# Swaps in a minibinder against riboflavin synthase

The target was riboflavin synthase from Pseudomonadota.

Target sequence: MFSGIIKGVGKIIECSDVGDDRRLNIEHKGLDMSFLNPGDSVAVNGACLTVVESKAEYFTVDVSIETLTKTTLGDWQLGNAVNLENALRLGDSLDGHFVTGHVDGVGHIESLSESGRSTVLRIRTNEKVAPFLAQKGSVAVDGVSLTVNEVENSLFHVNIIPHTRENTVIDGYALGTAVNIEVDLIARYLERLYRYENNTKGIDINLLKKYGYTS

Starting binder sequence: RNPFEILLEIVEEAKEKGLSPKEAAENFQKFMHEHPEEVEYKGTLKELLEDIERLEKVIKELEERAKQ

Predicted complex (target, then binder):
Amino acid sequence: MFSGIIKGVGKIIECSDVGDDRRLNIEHKGLDMSFLNPGDSVAVNGACLTVVESKAEYFTVDVSIETLTKTTLGDWQLGNAVNLENALRLGDSLDGHFVTGHVDGVGHIESLSESGRSTVLRIRTNEKVAPFLAQKGSVAVDGVSLTVNEVENSLFHVNIIPHTRENTVIDGYALGTAVNIEVDLIARYLERLYRYENNTKGIDINLLKKYGYTS
Amino acid sequence: RNPFEILLEIVEEAKEKGLSPKEAAENFQKFMHEHPEEVEYKGTLKELLEDIERLEKVIKELEERAKQ
């Protein structure tokens, strides 16, 4: 679990195959990575990965073939910049945004434009992701928690303030850049609840009472 | 109320009214816009994980009902 606030921008410095999986060495600079021990979780462009090895200037992760095919990670090359965030601890307070690190899909930058000091990104998604994007709701783009300004079918708009652009991989975005998208956790649970609401009974007050949701 | 309780109420209401998943998402969007302070999660990560576990139990029971 992550906050969606990027702690630093890393760089892919080694990429190799381990069977069907991929092994990455990721350089971290200016990051408080005292939490990058073997077995710890780290978000890399919003994808939750497990640290295999940690050194003074880089750490190593293994990326499963499932993750490679479902995220932008399959296309990463040496020298690519990546957003980094270490996992939250159980006692950490939440600020109302949270990122699971389970990417829902890949989107593409359709346009970038200036709006005062900010950058407006228009991002194309797909029919699997789009129904759960909401105006005023949260979305994670490459692990960056952002507020959705507008939704137009499979297209959504976010506004990027200068601080966010300068401290994330967003500064390098261009037309056609592929990005990892994670929808709001609440929106994912809405989809899952509706998956089971296709039967005739669904949620009722007795079910809610059973699990302590009402008195 | 926490955001998961609000979600369950919105889904229950949407089913009662015969709304589609899209219409339910739109109702959730409207609620978020009108009551932003109510949908913000206020707590620790531990409390969030406990709420998620409880919601997963609800979903598991709904899955079992669907098999009948």

All structures and effects on binding described here were computed, not measured.

## p.Val11Asp

With p.Val11Asp, the variant came out far behind the starting template in the prediction. Binder Val11, in helix 1, had rested against target Leu193, Tyr194, Glu197 and Ile203. The variant could not be placed reliably, probably because burying a charge in this largely hydrophobic patch, beside a glutamate, was costly.

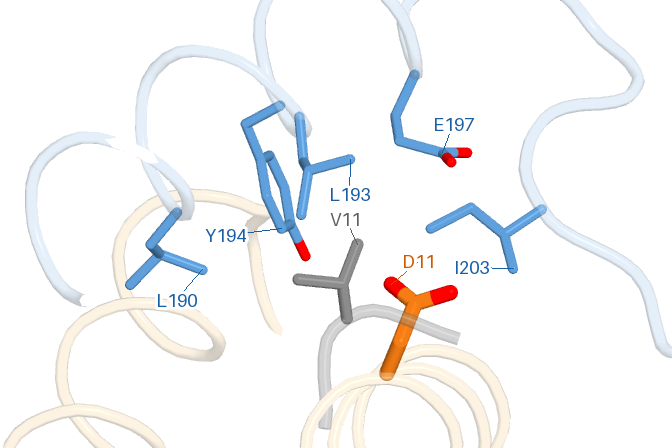
The p.Val11Asp swap on the template's pose, with the old side chain gray, the new one orange, and target Leu193, Tyr194, Glu197 and Ile203 blue. Dashes in these pictures mark polar contacts in a single prediction; the text follows the consensus of the predictions, so the two can differ.

## p.Arg65Gln

The p.Arg65Gln swap finished about level and was not kept. Binder Arg65, in helix 3, had formed a salt bridge with target Asp204, hydrogen-bonded to the Gly202 backbone and touched Leu207. Glutamine met target Thr200 instead, suggesting that those contacts were dispensable.

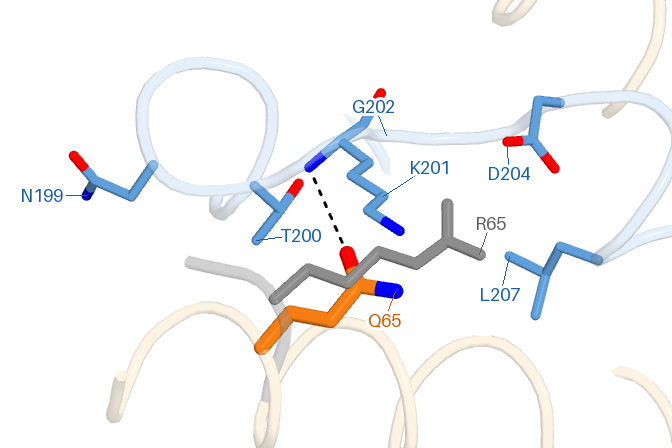
The p.Arg65Gln swap beside target Thr200, Gly202, Asp204 and Leu207.

## p.Gln29Leu, p.Met32Ile, p.Lys46Glu and p.Glu63Asp

Together, p.Gln29Leu, p.Met32Ile, p.Lys46Glu and p.Glu63Asp fell far behind. Binder Gln29 had hydrogen-bonded to the target Leu133 backbone, which a leucine side chain cannot do. Binder Lys46 and Glu63 had met target Leu90 and Tyr196, while Met32 hardly reached the target. No dependable complex emerged, and no swap could be singled out.

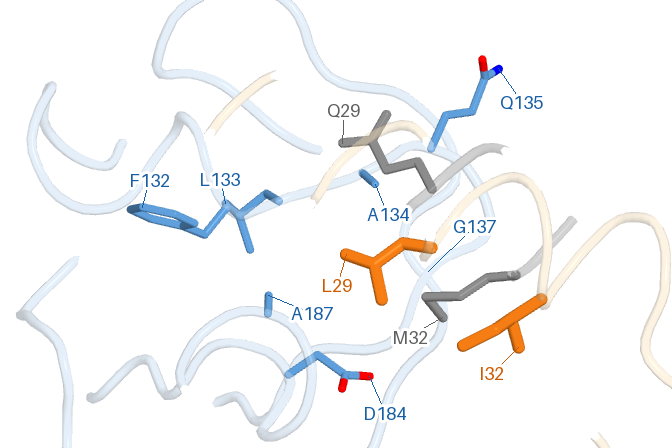
The p.Gln29Leu and p.Met32Ile swaps near target Leu133, Ala134 and Gly137.

## p.Tyr41Ser

The prediction put p.Tyr41Ser far ahead, and this variant became the template. Binder Tyr41, in a loop, had leaned on target Leu94 and Phe98, whereas serine made no lasting contact. Elsewhere, binder Asn2 reached target Tyr213 and Glu5 hydrogen-bonded to the target Thr214 backbone, while helix 1 lost some contact with target Ile186 and Tyr189. A smaller side chain may have let the binder settle differently, but the contacts did not clearly explain the gain.

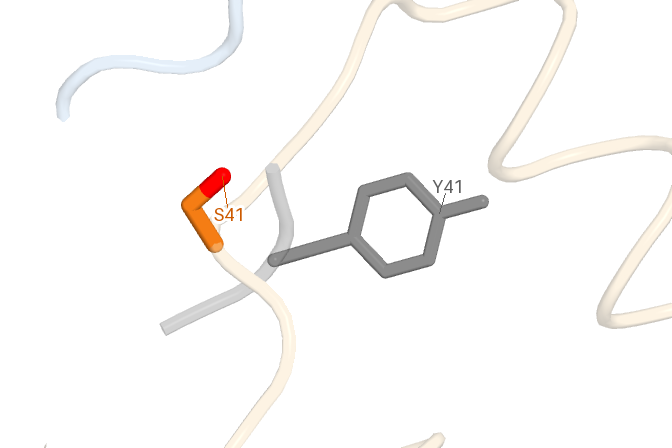
The p.Tyr41Ser swap, with the old binder laid onto the new pose and no target residue near enough to draw.

## p.Ser20Ala, p.Gln29Arg, p.Leu49Gly and p.Arg65Val

Combining p.Ser20Ala, p.Gln29Arg, p.Leu49Gly and p.Arg65Val left the variant far behind, without a reliable placement. Glycine removed the binder Leu49 side chain that had covered target Phe98 and may have loosened helix 3. Valine could not keep the salt bridge to target Asp204, although losing that had been tolerated earlier. The individual effects remained unresolved.

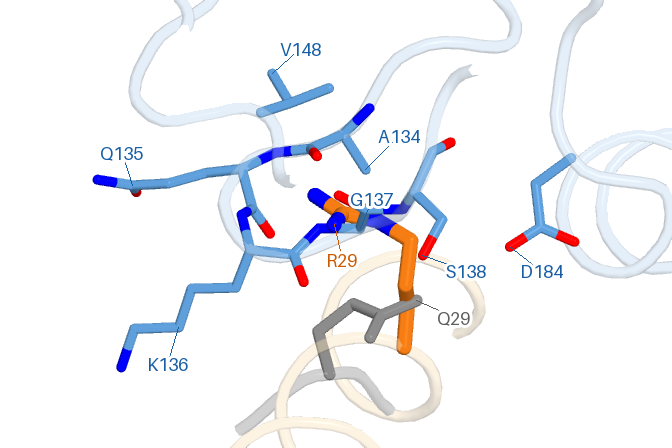
The p.Gln29Arg swap on the template's pose, near target Lys136 and Gly137.

## p.Leu8Phe, p.Thr44Ile, p.Glu63Phe and p.Ala66Pro

The variant carrying p.Leu8Phe, p.Thr44Ile, p.Glu63Phe and p.Ala66Pro trailed by a wide margin and yielded no trustworthy complex. Binder Leu8 had fitted among target Leu193, Ile203 and Tyr213, and binder Glu63 had paired with target Arg192. Crowding by phenylalanine, the lost charge or proline's disruption of helix 3 could each have contributed.

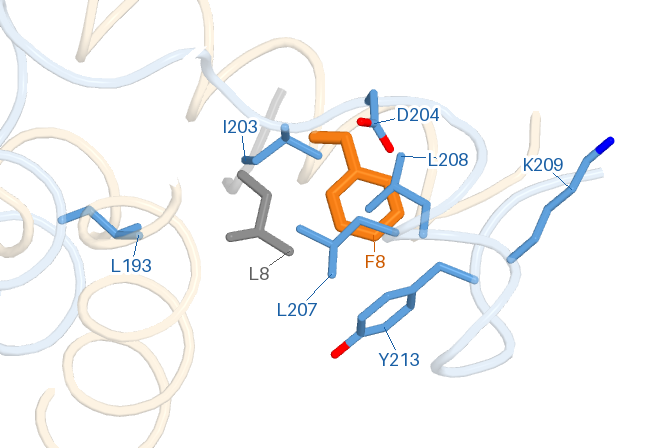
The p.Leu8Phe swap on the template's pose, among target Leu193, Ile203 and Tyr213.

## p.Ile10Leu, p.Lys22Gln, p.Asp51Glu and p.Val58Ala

The swaps p.Ile10Leu, p.Lys22Gln, p.Asp51Glu and p.Val58Ala came out far behind. Binder Val58 had touched target Leu207, Tyr211 and Tyr213, but alanine reached only the last. In the shifted pose, binder Gln22 met target Ala134 and binder Phe4 left target Ile186. Thinner hydrophobic packing was a possible cause, though no swap was isolated.

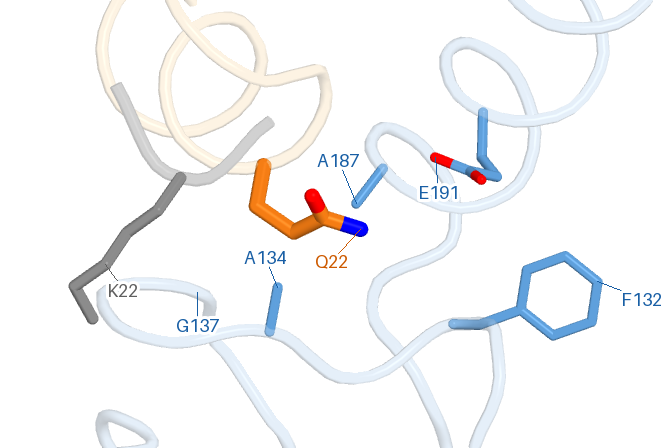
The p.Lys22Gln swap near target Ala134 and Glu191, with the old binder laid onto the new pose.

## p.Glu56Gly

On its own, p.Glu56Gly dropped the design far behind in the prediction. Binder Glu56, in helix 3, had packed against and hydrogen-bonded to target Tyr189 while forming a salt bridge with Arg192. Glycine gave no credible pose, plausibly because it both erased these interactions and made the helix more flexible.

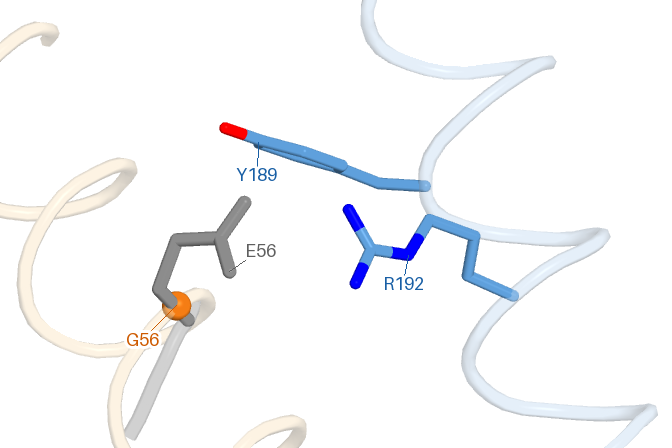
The p.Glu56Gly swap facing target Tyr189 and Arg192.

## p.Asn2Phe, p.Ser20Thr, p.Ala25Tyr and p.Arg54Lys

With p.Asn2Phe, p.Ser20Thr, p.Ala25Tyr and p.Arg54Lys, the variant ended behind the template. Binder Tyr25, in helix 2, reached much farther than alanine, hydrogen-bonding to target Asp184 and the Ser138 backbone. However, binder position 20 lost its backbone hydrogen bond to target Tyr194, and binder Leu45 left target Phe98. These losses may have outweighed the new contacts.

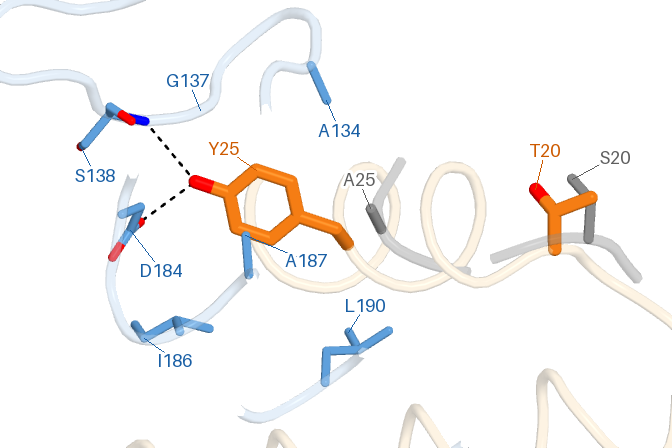
The p.Ala25Tyr and p.Ser20Thr swaps, with target Ser138, Asp184 and Ile186.

## p.Leu8Lys, p.Thr44Asn, p.Leu48Ala and p.Glu63His

The prediction placed p.Leu8Lys, p.Thr44Asn, p.Leu48Ala and p.Glu63His far behind, with no settled pose. Lysine brought charge to a hydrophobic site, alanine shortened the side chain lying on target Leu94 and Phe98, and histidine removed an acidic partner of target Arg192. Any of these might have mattered.

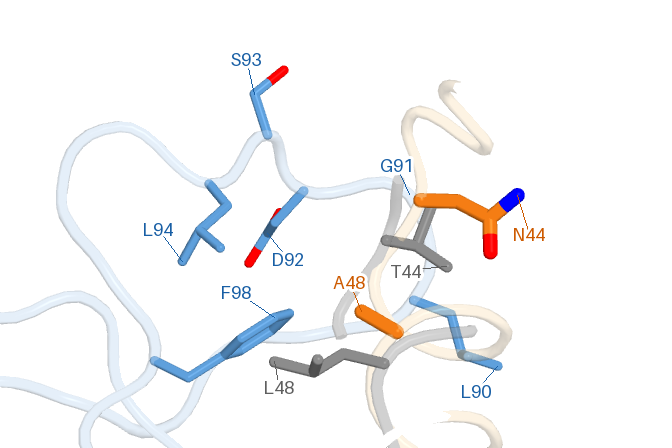
The p.Thr44Asn and p.Leu48Ala swaps beside target Gly91, Leu94 and Phe98.

## p.Phe28Ile, p.Lys46Ile, p.Glu56Ala and p.Arg65His

A variant with p.Phe28Ile, p.Lys46Ile, p.Glu56Ala and p.Arg65His landed far behind and could not be positioned with confidence. Binder Phe28 had rested on target Ile186. Alanine suits a helix but, like glycine, cannot reproduce the bonds from binder Glu56 to target Tyr189 and Arg192. This fitted a need for glutamate, although the accompanying swaps prevented a firm conclusion.

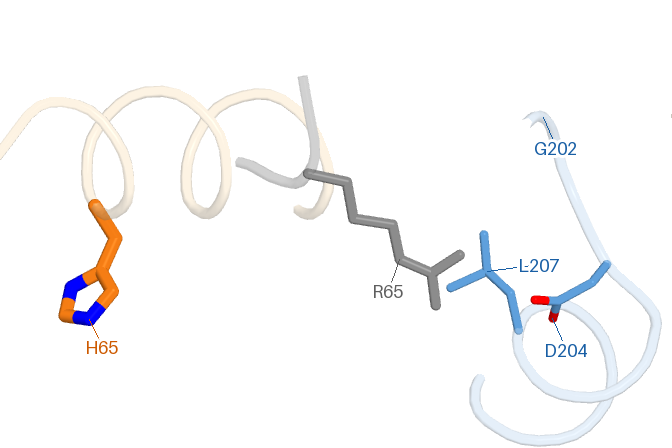
The p.Arg65His swap on the template's pose, near target Gly202, Asp204 and Leu207.

## p.Glu5Tyr, p.Pro21Tyr, p.Glu56Lys and p.Glu63Met

Introducing p.Glu5Tyr, p.Pro21Tyr, p.Glu56Lys and p.Glu63Met put the variant far behind. The tyrosines found new neighbors, including target Leu208 and Leu190. Binder Lys56 and Met63 still touched target Tyr189 and Tyr196, but the salt bridges to target Arg192 were gone. Added packing apparently could not offset that loss, and lysine may have repelled the arginine.

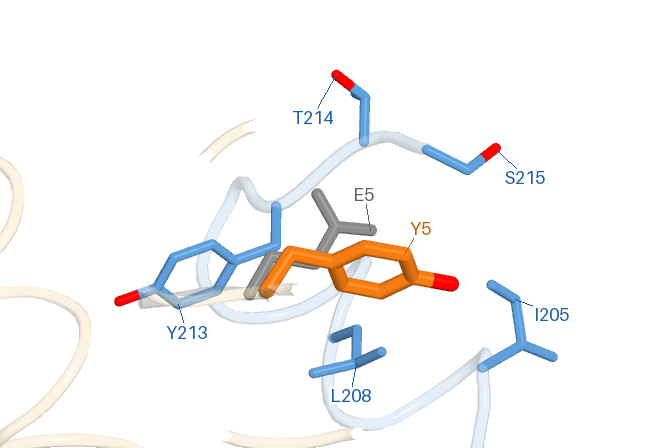
The p.Glu5Tyr swap beside target Leu208, Tyr213, Thr214 and Ser215.

## p.Pro3Lys, p.Gln29Thr, p.Gly43Pro and p.Asp51Asn

Together, p.Pro3Lys, p.Gln29Thr, p.Gly43Pro and p.Asp51Asn came out ahead and were carried into the template. Binder Lys3 now lay against target Ile186, and binder Thr29 hydrogen-bonded to target Tyr194, where glutamine had met Lys136 and Gly137. Binder Pro43 formed a backbone hydrogen bond with target Leu94, perhaps helped by a stiffer loop, while binder Asn51 made no stable contact.

The pose also shifted, bringing binder Phe4 onto target Phe98 and Tyr189 and taking binder Asn2 and Glu5 off the target's C-terminal end. The gain could be credited only to the set.

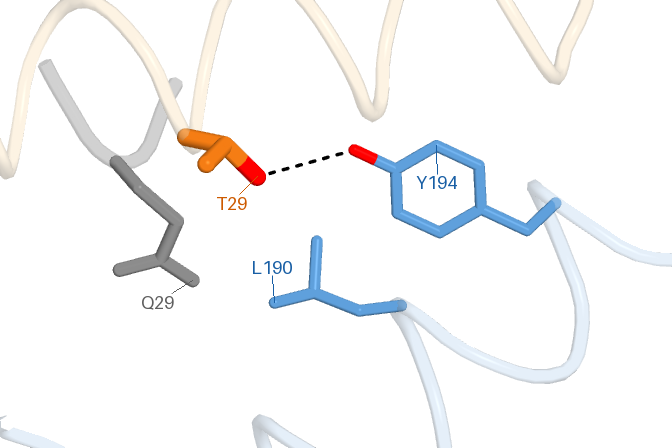
The p.Gln29Thr swap near target Leu190 and Tyr194, with the old binder laid onto the new pose.

## p.Ala66Leu

The p.Ala66Leu variant roughly tied with the new template and was not retained. Both side chains, near the end of binder helix 3, touched target Tyr196. Binder Pro21 lost that contact, and Thr29 lost its hydrogen bond to target Tyr194, so the extra bulk seemed to bring no net benefit.

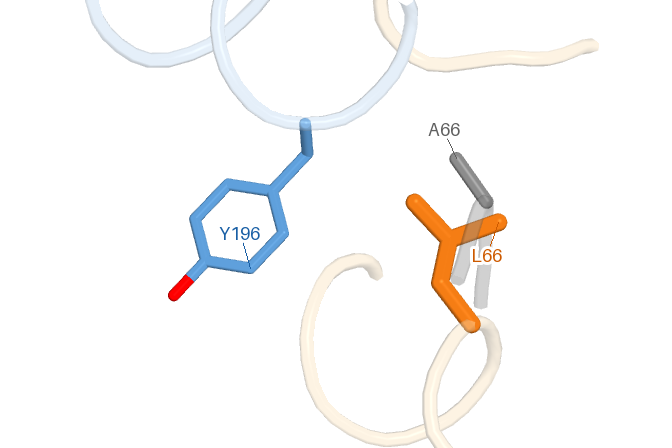
The p.Ala66Leu swap against target Tyr196.

## p.Lys67Asn

With p.Lys67Asn, the prediction was essentially level, and the template stood. Binder Lys67 had touched target Tyr196 and hydrogen-bonded to it through the backbone. Asparagine offered both kinds of contact, suggesting that neither lysine's length nor its charge was needed.

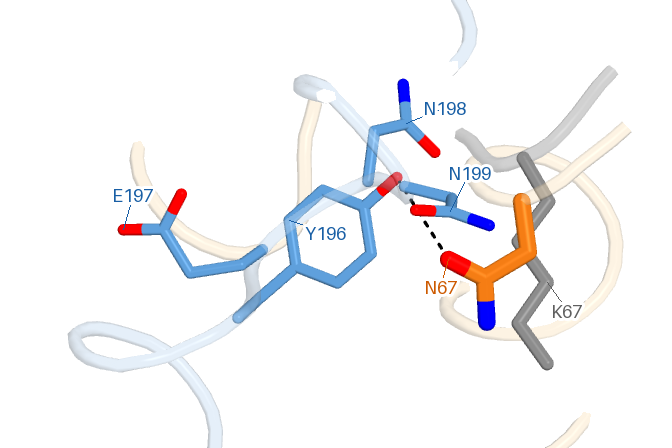
The p.Lys67Asn swap near target Tyr196 and Glu197.

## p.Phe28Tyr, p.Ile52Leu, p.Leu62Gly and p.Glu63Arg

The combination of p.Phe28Tyr, p.Ile52Leu, p.Leu62Gly and p.Glu63Arg finished far behind. In an altered pose, binder Leu52 kept target Phe98 and Leu185 and added Tyr189, but binder Tyr28 lost target Leu190. Binder Arg63 could not pair with target Arg192. Charge reversal and a glycine within helix 3 were plausible causes, neither tested alone.

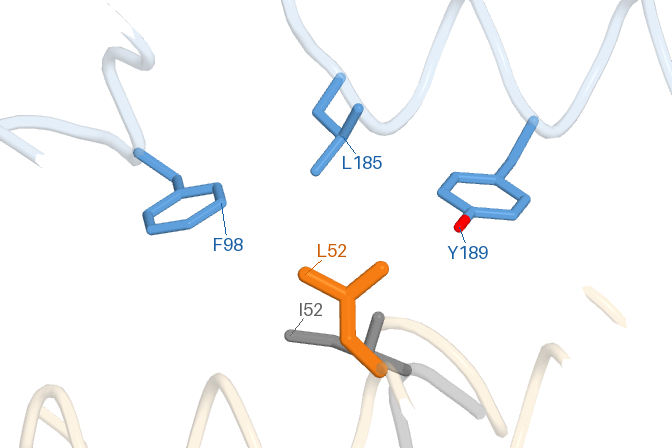
The p.Ile52Leu swap among target Phe98, Leu185 and Tyr189, with the old binder laid onto the new pose.

## p.Leu7Trp

The single swap p.Leu7Trp came out far behind in the prediction. Binder Leu7, in helix 1, had nestled against target Ile186 and Tyr189. Tryptophan gave no reliable complex, probably because its rings, though hydrophobic, were too large for the space.

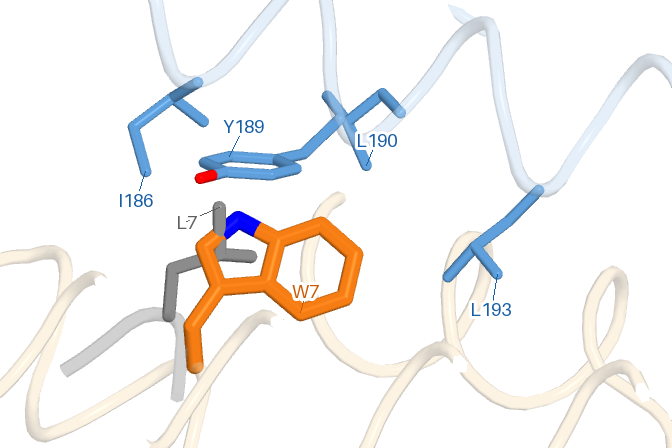
The p.Leu7Trp swap beside target Ile186, Tyr189, Leu190 and Leu193.

## The resulting design and what the predictions favored

The best design carried p.Pro3Lys, p.Gln29Thr, p.Tyr41Ser, p.Gly43Pro and p.Asp51Asn. It came out far ahead of the start, with a confidently predicted interface.

Final binder sequence: RNKFEILLEIVEEAKEKGLSPKEAAENFTKFMHEHPEEVESKPTLKELLENIERLEKVIKELEERAKQ

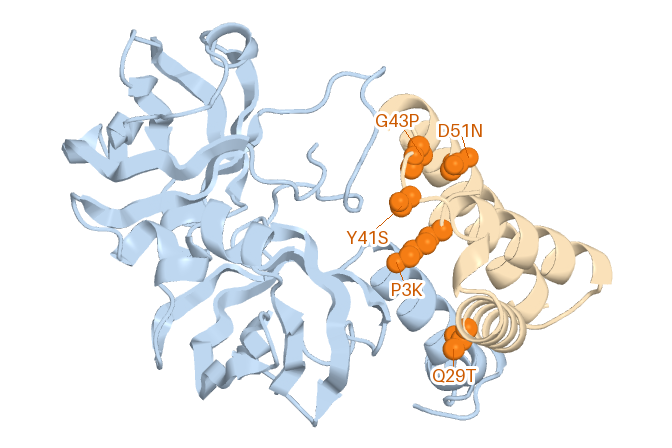
The whole final complex, with the target pale blue, the binder pale orange and side chains that differ from the start as orange spheres.

The predictions favored hydrophobic cover for the target helix bearing Leu185, Ile186, Tyr189, Leu190 and Leu193, supplied by binder Phe4, Leu7, Phe28, Ile52, Leu55 and Ile59. Alongside it, they favored glutamates at binder positions 56 and 63, facing target Arg192. The evidence was firmer for position 56, since 63 was never changed alone.

At the target loop from Leu88 to Phe98, the favored design used leucines at binder positions 45, 48 and 49, with backbone hydrogen bonds from positions 43, 45 and 46. Small, polar serine was strongly preferred to tyrosine at binder position 41, while positions 65 to 67 each tolerated a swap.

The clearest things to avoid in the binder were aspartate at position 11, tryptophan at 7 and glycine at 56. Combined swaps also argued, less directly, against trimming hydrophobic interface residues or placing positive charge opposite target Arg192. Extra contacts alone did not ensure stronger predicted binding.